# Mutating a minibinder against a hemerythrin-like protein

The target is a bacterial hemerythrin-like domain-containing protein.

Target sequence: MAELSFVSLLDIHKVLKELFLQHQESLLDGDLTRGAERLEEFERNLLRHIRDEEDLLLPVYVRAGAIPGGPPVLFTGEHKRMQELLAGFKQTLSSLAQTPDGRKRGILWLLDRQATFKNLMEHHDLREANILYPALDRVTSEAERREILGRCGPGSR

Starting binder sequence: SEEEVEEELKEIRETDLAMVEAYVKSKGGSFSPEDQEELRKKFLRSFSSDADMYRELLREALR

Structure prediction before any mutation:
Amino acid sequence: MAELSFVSLLDIHKVLKELFLQHQESLLDGDLTRGAERLEEFERNLLRHIRDEEDLLLPVYVRAGAIPGGPPVLFTGEHKRMQELLAGFKQTLSSLAQTPDGRKRGILWLLDRQATFKNLMEHHDLREANILYPALDRVTSEAERREILGRCGPGSR
Amino acid sequence: SEEEVEEELKEIRETDLAMVEAYVKSKGGSFSPEDQEELRKKFLRSFSSDADMYRELLREALR
């Protein structure tokens, strides 16, 4: 088996991006019920990933000491901001579902708002790929990586 | 202090610029110069949109 690396967690980021695109495709189809369902699926996966990072990874990351451009609060703050934006999308989607008039314009508005979220997520992913995950590799043994990564990920479905 | 917050924010911004440049360079054969610049703008825009959030986070962390 290839040597384990925390960089493998980027595969979860790919799954999250795909789920969010599926949500947006439902919006383009005008299917607000499926759009809401896809957003909830995205949210469940995002929250699991955030919990794994904050509960399992950040405590280990502290072993690396002060890393320029990578204070731990930056990651938790970005996680919080993503959740705030997501809550706003859920509220907007609920409002659109209750008001048939102007629904296409409302969907366009929501998709436009989502550009900020997608940019934040991509920037956050880049920061994790270049700072967080490599630092975790540097401060852990392969046995520790196997244990921690085994607790992360999709979990039982 | 506010000085510490701004110095840390500056450090984060400098690290971001280096990361974006390294990412663009690693993909250089895949991107035209125009696409490379668009990627730089995209990532830096995310940081700029949330600058006040980053300042508040740093204020709390450095208190």

Every structure here is predicted, and every binding outcome is computed from those structures rather than measured.

## Round 1: E11L + I12V + L57K

In the starting binder, our first baseline, E11 grazes target P68 and G69, I12 rests on target G69, P71 and L74, and L57 meets target V73 and G77. After these mutations, predicted affinity is about the same, so the baseline stays. L11 settles against P68 while the shorter V12 loses P71, possibly an even trade. K57 keeps leucine's partners, probably through its hydrocarbon stem.

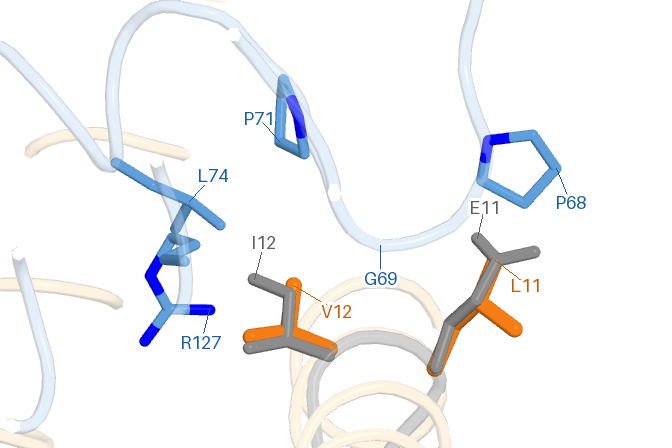
I12V and E11L near target P68, G69, P71 and L74, with old side chains gray, new ones orange and target residues blue. Dashes in these pictures mark polar contacts in a single prediction; the text follows the consensus of the predictions, so the two can differ.

## Round 2: M19A + M53E

Binder M19 lies against target R127, N130 and I131, and M53 against target R81. With this pair, modelled binding suffers badly, and both are discarded. No reliable pose emerges, but removing a long nonpolar side chain from each helix plausibly leaves too little packing.

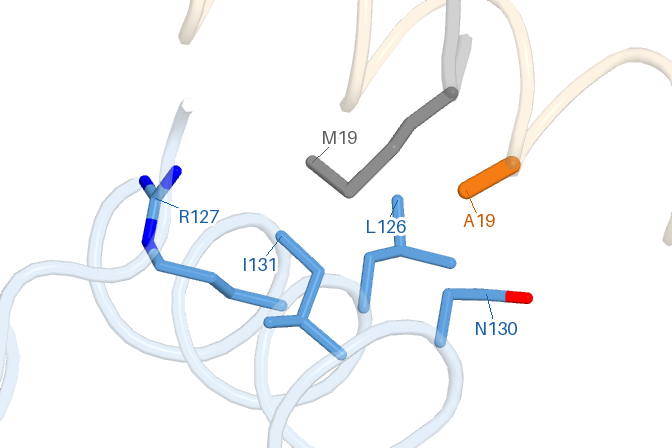
M19A beside target L126, R127, N130 and I131.

## Round 3: I12V + M19G + M53K

Both methionines change again, along with I12, which touches target G69, P71 and L74. The combination likely disfavors complex formation strongly and is dropped. There is no dependable pose to inspect. Glycine may weaken the first helix, and lysine may be repelled by target R81.

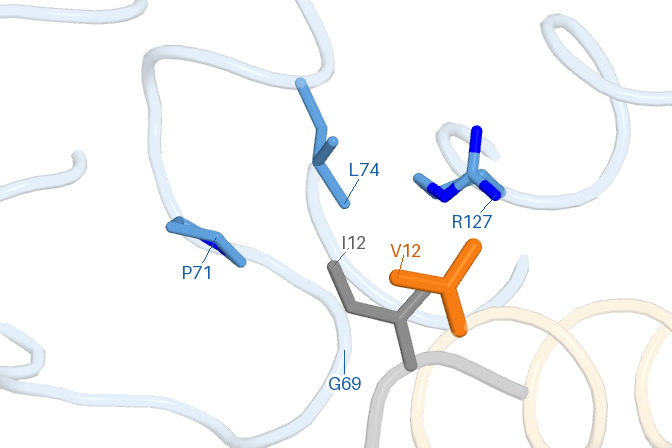
I12V beside target G69, P71 and L74.

## Round 4: E8Y + M19K + M53I

Binder E8 only brushes target P71, while M19 covers the target patch around N130 and M53 leans on target R81. This set is predicted to be highly unfavorable for binding and is not kept. The binder's placement is uncertain, though a charge at position 19 may be costly to bury.

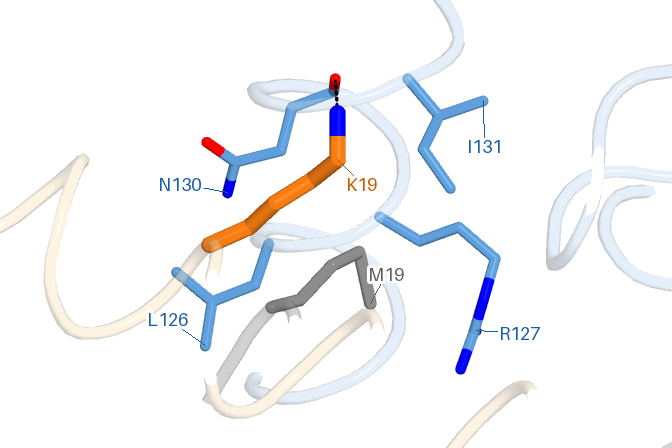
M19K beside target L126, R127, N130 and I131.

## Round 5: Y23M + A61V

Binder Y23 contacts target L126, and A61 contacts target V73. These mutations may leave the binder about as potent as the baseline in the prediction, so neither is adopted. Both replacements keep the same partners, suggesting that these sites accept more than one nonpolar shape.

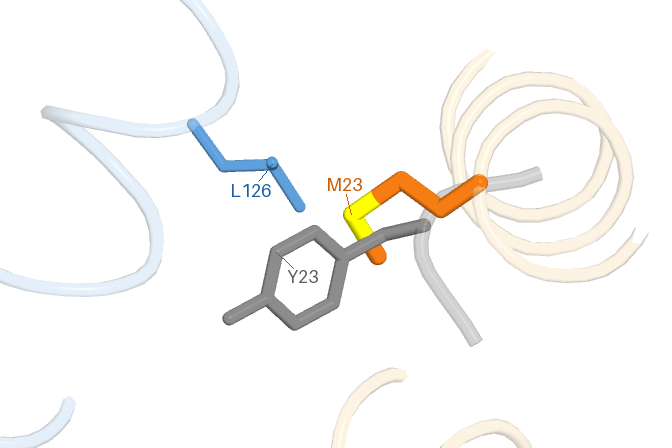
Y23M beside target L126.

## Round 6: K42R + Y54F

Binder K42 forms a salt bridge with target E122. Y54 lies against target L74 and E78, hydrogen bonding to the latter. After the swaps, computed affinity is essentially unchanged, and the baseline stands. R42 trades the bridge for contact with target N119, and F54 keeps the packing without the hydrogen bond. The ring therefore seems more important than its hydroxyl here.

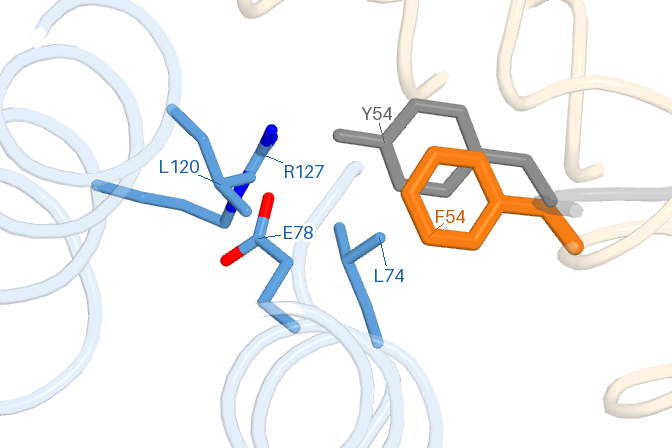
Y54F among target L74, E78, L120 and R127.

## Round 7: F43Q + D50F

Binder F43 sits against target E122, H123 and L126, while D50 pairs with the charge of target R81. With these two mutations, predicted binding improves, and they enter the baseline.

Q43 retains only light contact, but F50 gives up the salt bridge to lie against target N119, L120 and H123. Binder Y54 also gains a hydrogen bond to target R127. Covering the nonpolar surface around L120 probably repays the lost contacts, although neither mutation is tested alone.

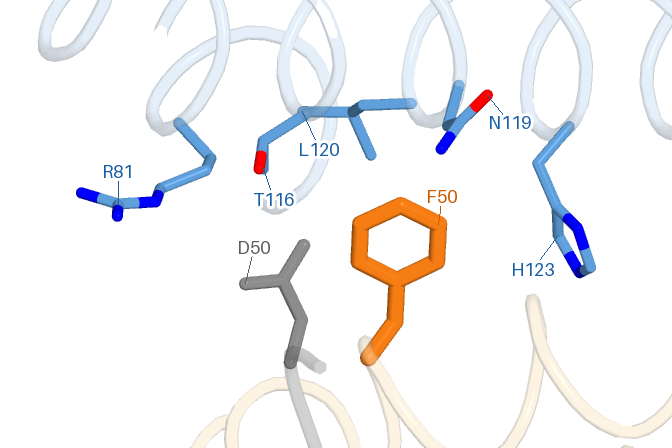
D50F among target R81, N119, L120 and H123.

## Round 8: Q43N + F50A + L57F

Binder Q43 skims target H123 and L126, F50 covers the target's L120 patch, and L57 meets target V73 and G77. The trio likely disfavors complex formation by a wide margin and is set aside. Without a trustworthy pose, losing the ring at 50 and crowding at 57 are both possible explanations.

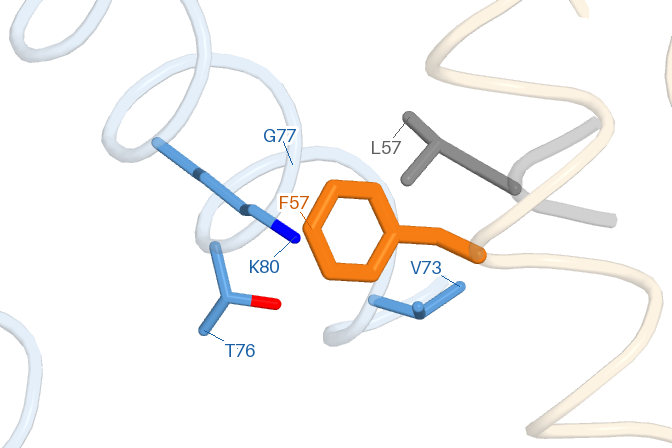
L57F beside target V73, T76, G77 and K80.

## Round 9: A22S + F50A + Y54M

Binder A22 just reaches target N130, F50 contacts target N119, L120 and H123, and Y54 engages target L74, E78 and R127. Replacing all three is computed to be very unfavorable for binding, so the baseline holds. The complex cannot be placed reliably. Removing two aromatic rings may strip away much of the buried surface.

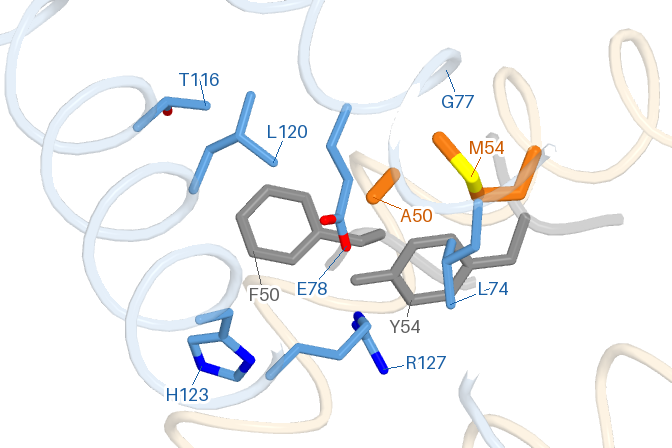
Y54M and F50A near target L74, E78, L120 and H123.

## Round 10: S46D + M53I + L58A

Binder S46 hydrogen bonds to target H123, M53 rests on target R81, and L58 brushes target P71 and V73. These changes are expected to make the binder far less potent than the baseline and are rejected.

D46 bonds to target N119 instead, I53 still meets R81, and A58 has no lasting contact. Binder L57 also loses V73. These shifts do not clearly explain so large a drop.

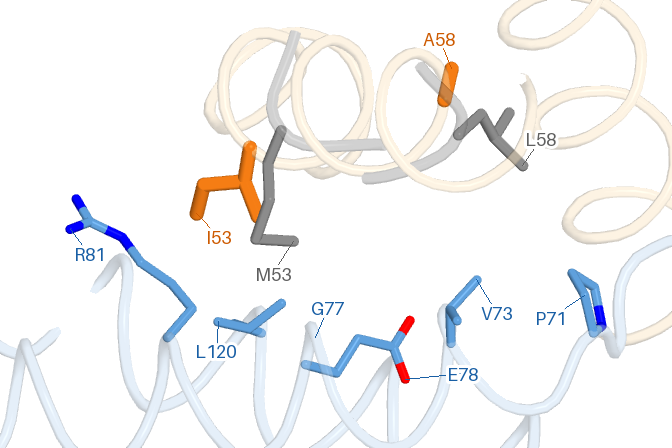
M53I and L58A near target P71, V73 and R81.

## Round 11: I12V + T15A + S49Q

Binder I12 now touches target L74. T15 hydrogen bonds to the backbone of target P68 and contacts target G69 and I131, while S49 has no consistent partner. After these mutations, predicted affinity is higher, and all three are carried forward.

V12 keeps L74 and A15 merely grazes the loop, but Q49 hydrogen bonds to target T116 and N119. Glutamine's longer reach plausibly brings its amide to partners that serine misses, though the gain belongs to the whole set.

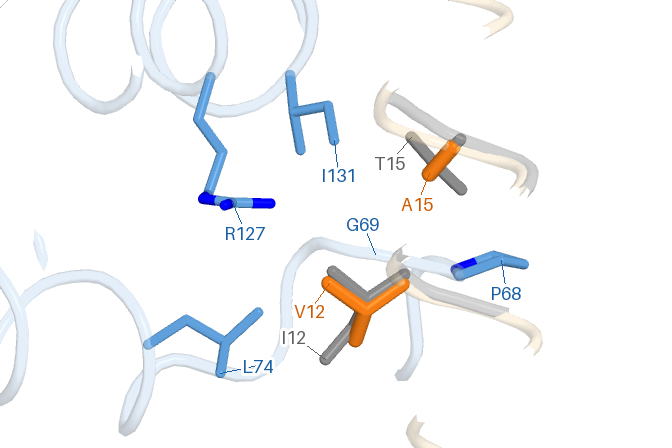
I12V and T15A near target P68, G69, L74 and I131.

## Round 12: L57Y + A61L

Binder L57 fits against target V73, L74 and G77, with A61 also on V73. When both are enlarged, modelled binding suffers severely, and the baseline is retained. Y57 keeps V73 and G77 but loses L74, and L61 stays on V73. Glycine lets helices approach closely, so extra bulk opposite G77 may spoil the fit, although the contacts change little.

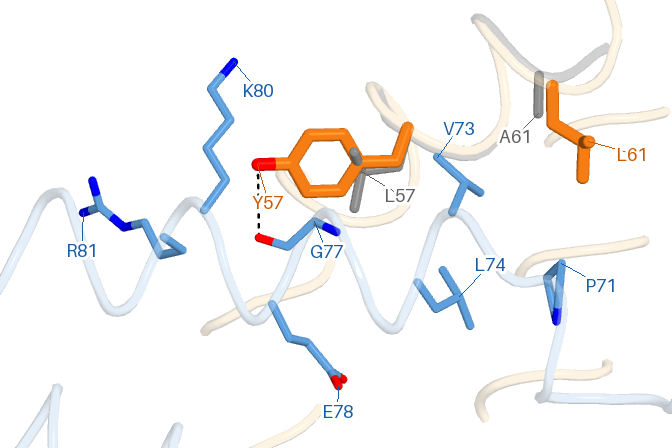
L57Y and A61L near target V73, L74 and G77.

## Round 13: A22S + F50L + L57I

Binder A22 skims target N130, F50 covers target T116, N119 and L120, and L57 meets target V73, L74 and G77. This combination likely disfavors complex formation and is not adopted.

S22 makes no stable contact, L50 exchanges T116 for target H123, and I57 exchanges V73 for target E78. Binder Q49 also loses its bond to T116. Shape may thus matter as well as hydrophobicity.

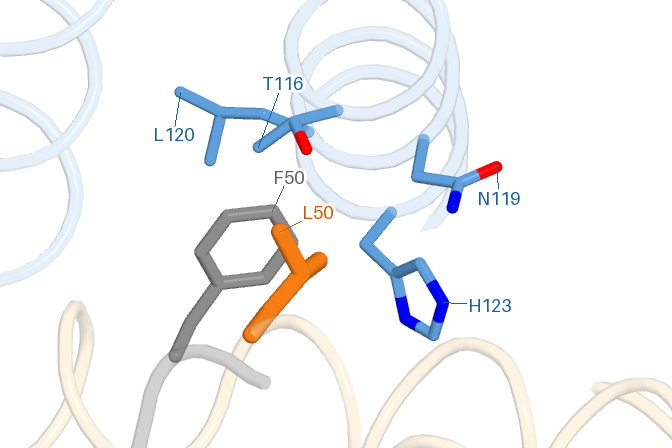
F50L among target T116, N119, L120 and H123.

## Round 14: A22S + Q49L

Binder A22 lies at the edge of target N130, and Q49 hydrogen bonds to target T116 and N119. The pair is predicted to be unfavorable for binding and is dropped. S22 touches as lightly as alanine, whereas L49 loses both bonds and only brushes N119. The missing amide is the likelier cause, but A22S cannot be excluded.

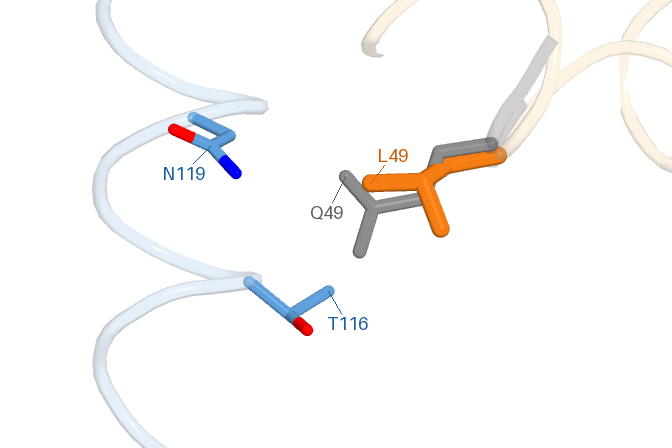
Q49L beside target T116 and N119.

## Round 15: M19I + A61D

Binder M19 spans target L126, R127, N130 and I131, and A61 touches target V73. By prediction, these mutations may render the binder more potent, and the result becomes the baseline.

I19 keeps L126 and N130, and D61 remains on V73. The contacts shrink, so they do not explain the gain. Unlike alanine, glycine or lysine, isoleucine preserves uncharged, nonpolar bulk at 19, which may be why it is tolerated.

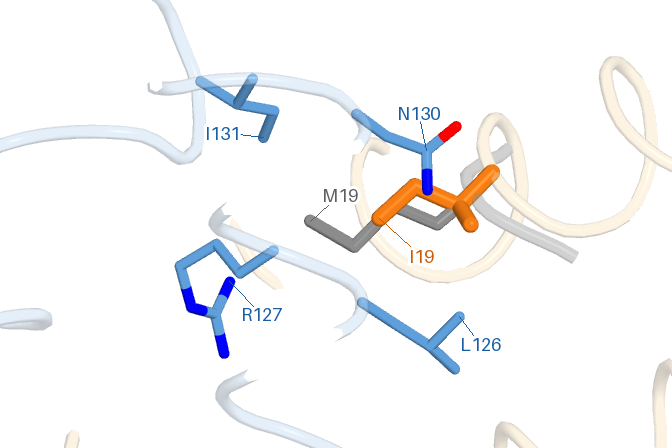
M19I beside target L126, R127, N130 and I131.

## Round 16: F47W + Y54Q

Binder F47 grazes target H123, while Y54 rests on target L74 and E78 and hydrogen bonds to target E78 and R127. After both change, computed affinity is much lower, and neither is kept.

W47 contacts target H123 and L126, but Q54 retains only L74, and binder S46 and Q49 lose their hydrogen bonds. The added packing apparently cannot replace the tyrosine and these polar links.

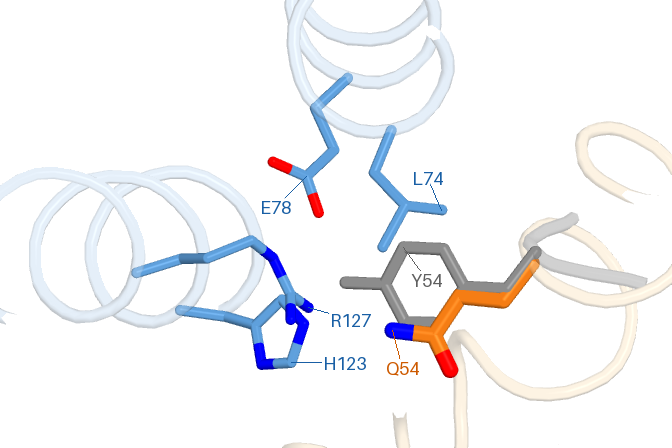
Y54Q among target L74, E78, H123 and R127.

## Round 17: F47W + M53F

Binder F47 lightly touches target H123, and M53 lies along target R81. These mutations likely disfavor complex formation greatly, leaving the baseline in place.

W47 stays marginal, while F53 spreads over target G77, E78 and R81. Binder Y54 loses target L74 and its bond to target R127, and binder D16 loses its bond to H123. The larger rings may push these neighbors out of position.

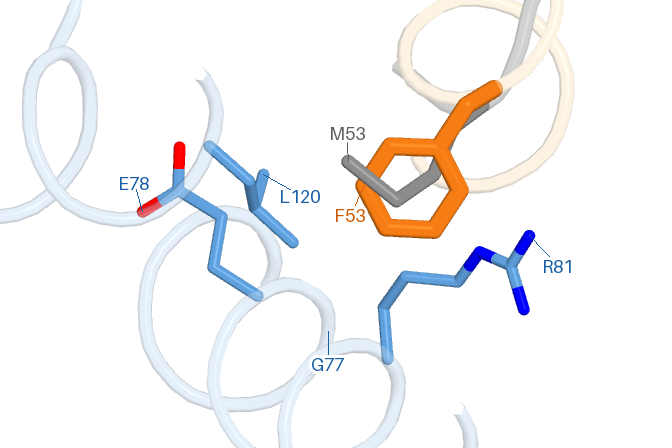
M53F among target G77, E78, R81 and L120.

## What this target wants from a binder

The best design comes from round 15 and carries I12V + T15A + M19I + F43Q + S49Q + D50F + A61D. It is predicted to bind far better than the starting binder.

Final sequence: SEEEVEEELKEVREADLAIVEAYVKSKGGSFSPEDQEELRKKQLRSFSQFADMYRELLREDLR

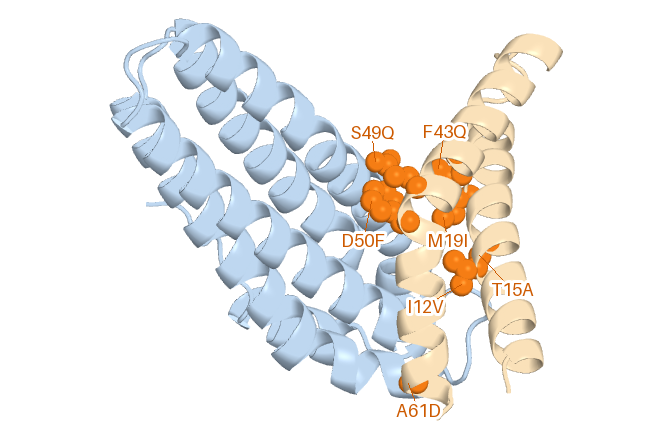
The final complex, with the target pale blue, the binder pale orange and side chains that differ from the start as orange spheres.

The predictions favor two aromatic residues on the binder's second helix: position 50 against target T116, N119 and L120, and position 54 against target L74 and E78. Around them, they favor medium-sized nonpolar side chains, with isoleucine or methionine at 19 near target L126, methionine at 53 along target R81, and leucine at 57 opposite target V73 and G77.

Polar contacts complete the modelled interface. Binder Q49 offers an amide to target T116 and N119, S46 bonds to target H123, and D16, which is never mutated, engages target H123 and R127. The salt bridge from binder K42 appears dispensable.

Designs fare worse in the predictions when they make 19 tiny or charged, remove the ring at 50 or 54, replace M53 or Q49, or put an aromatic residue at 57. Because every round combines mutations, each of these preferences remains an inference.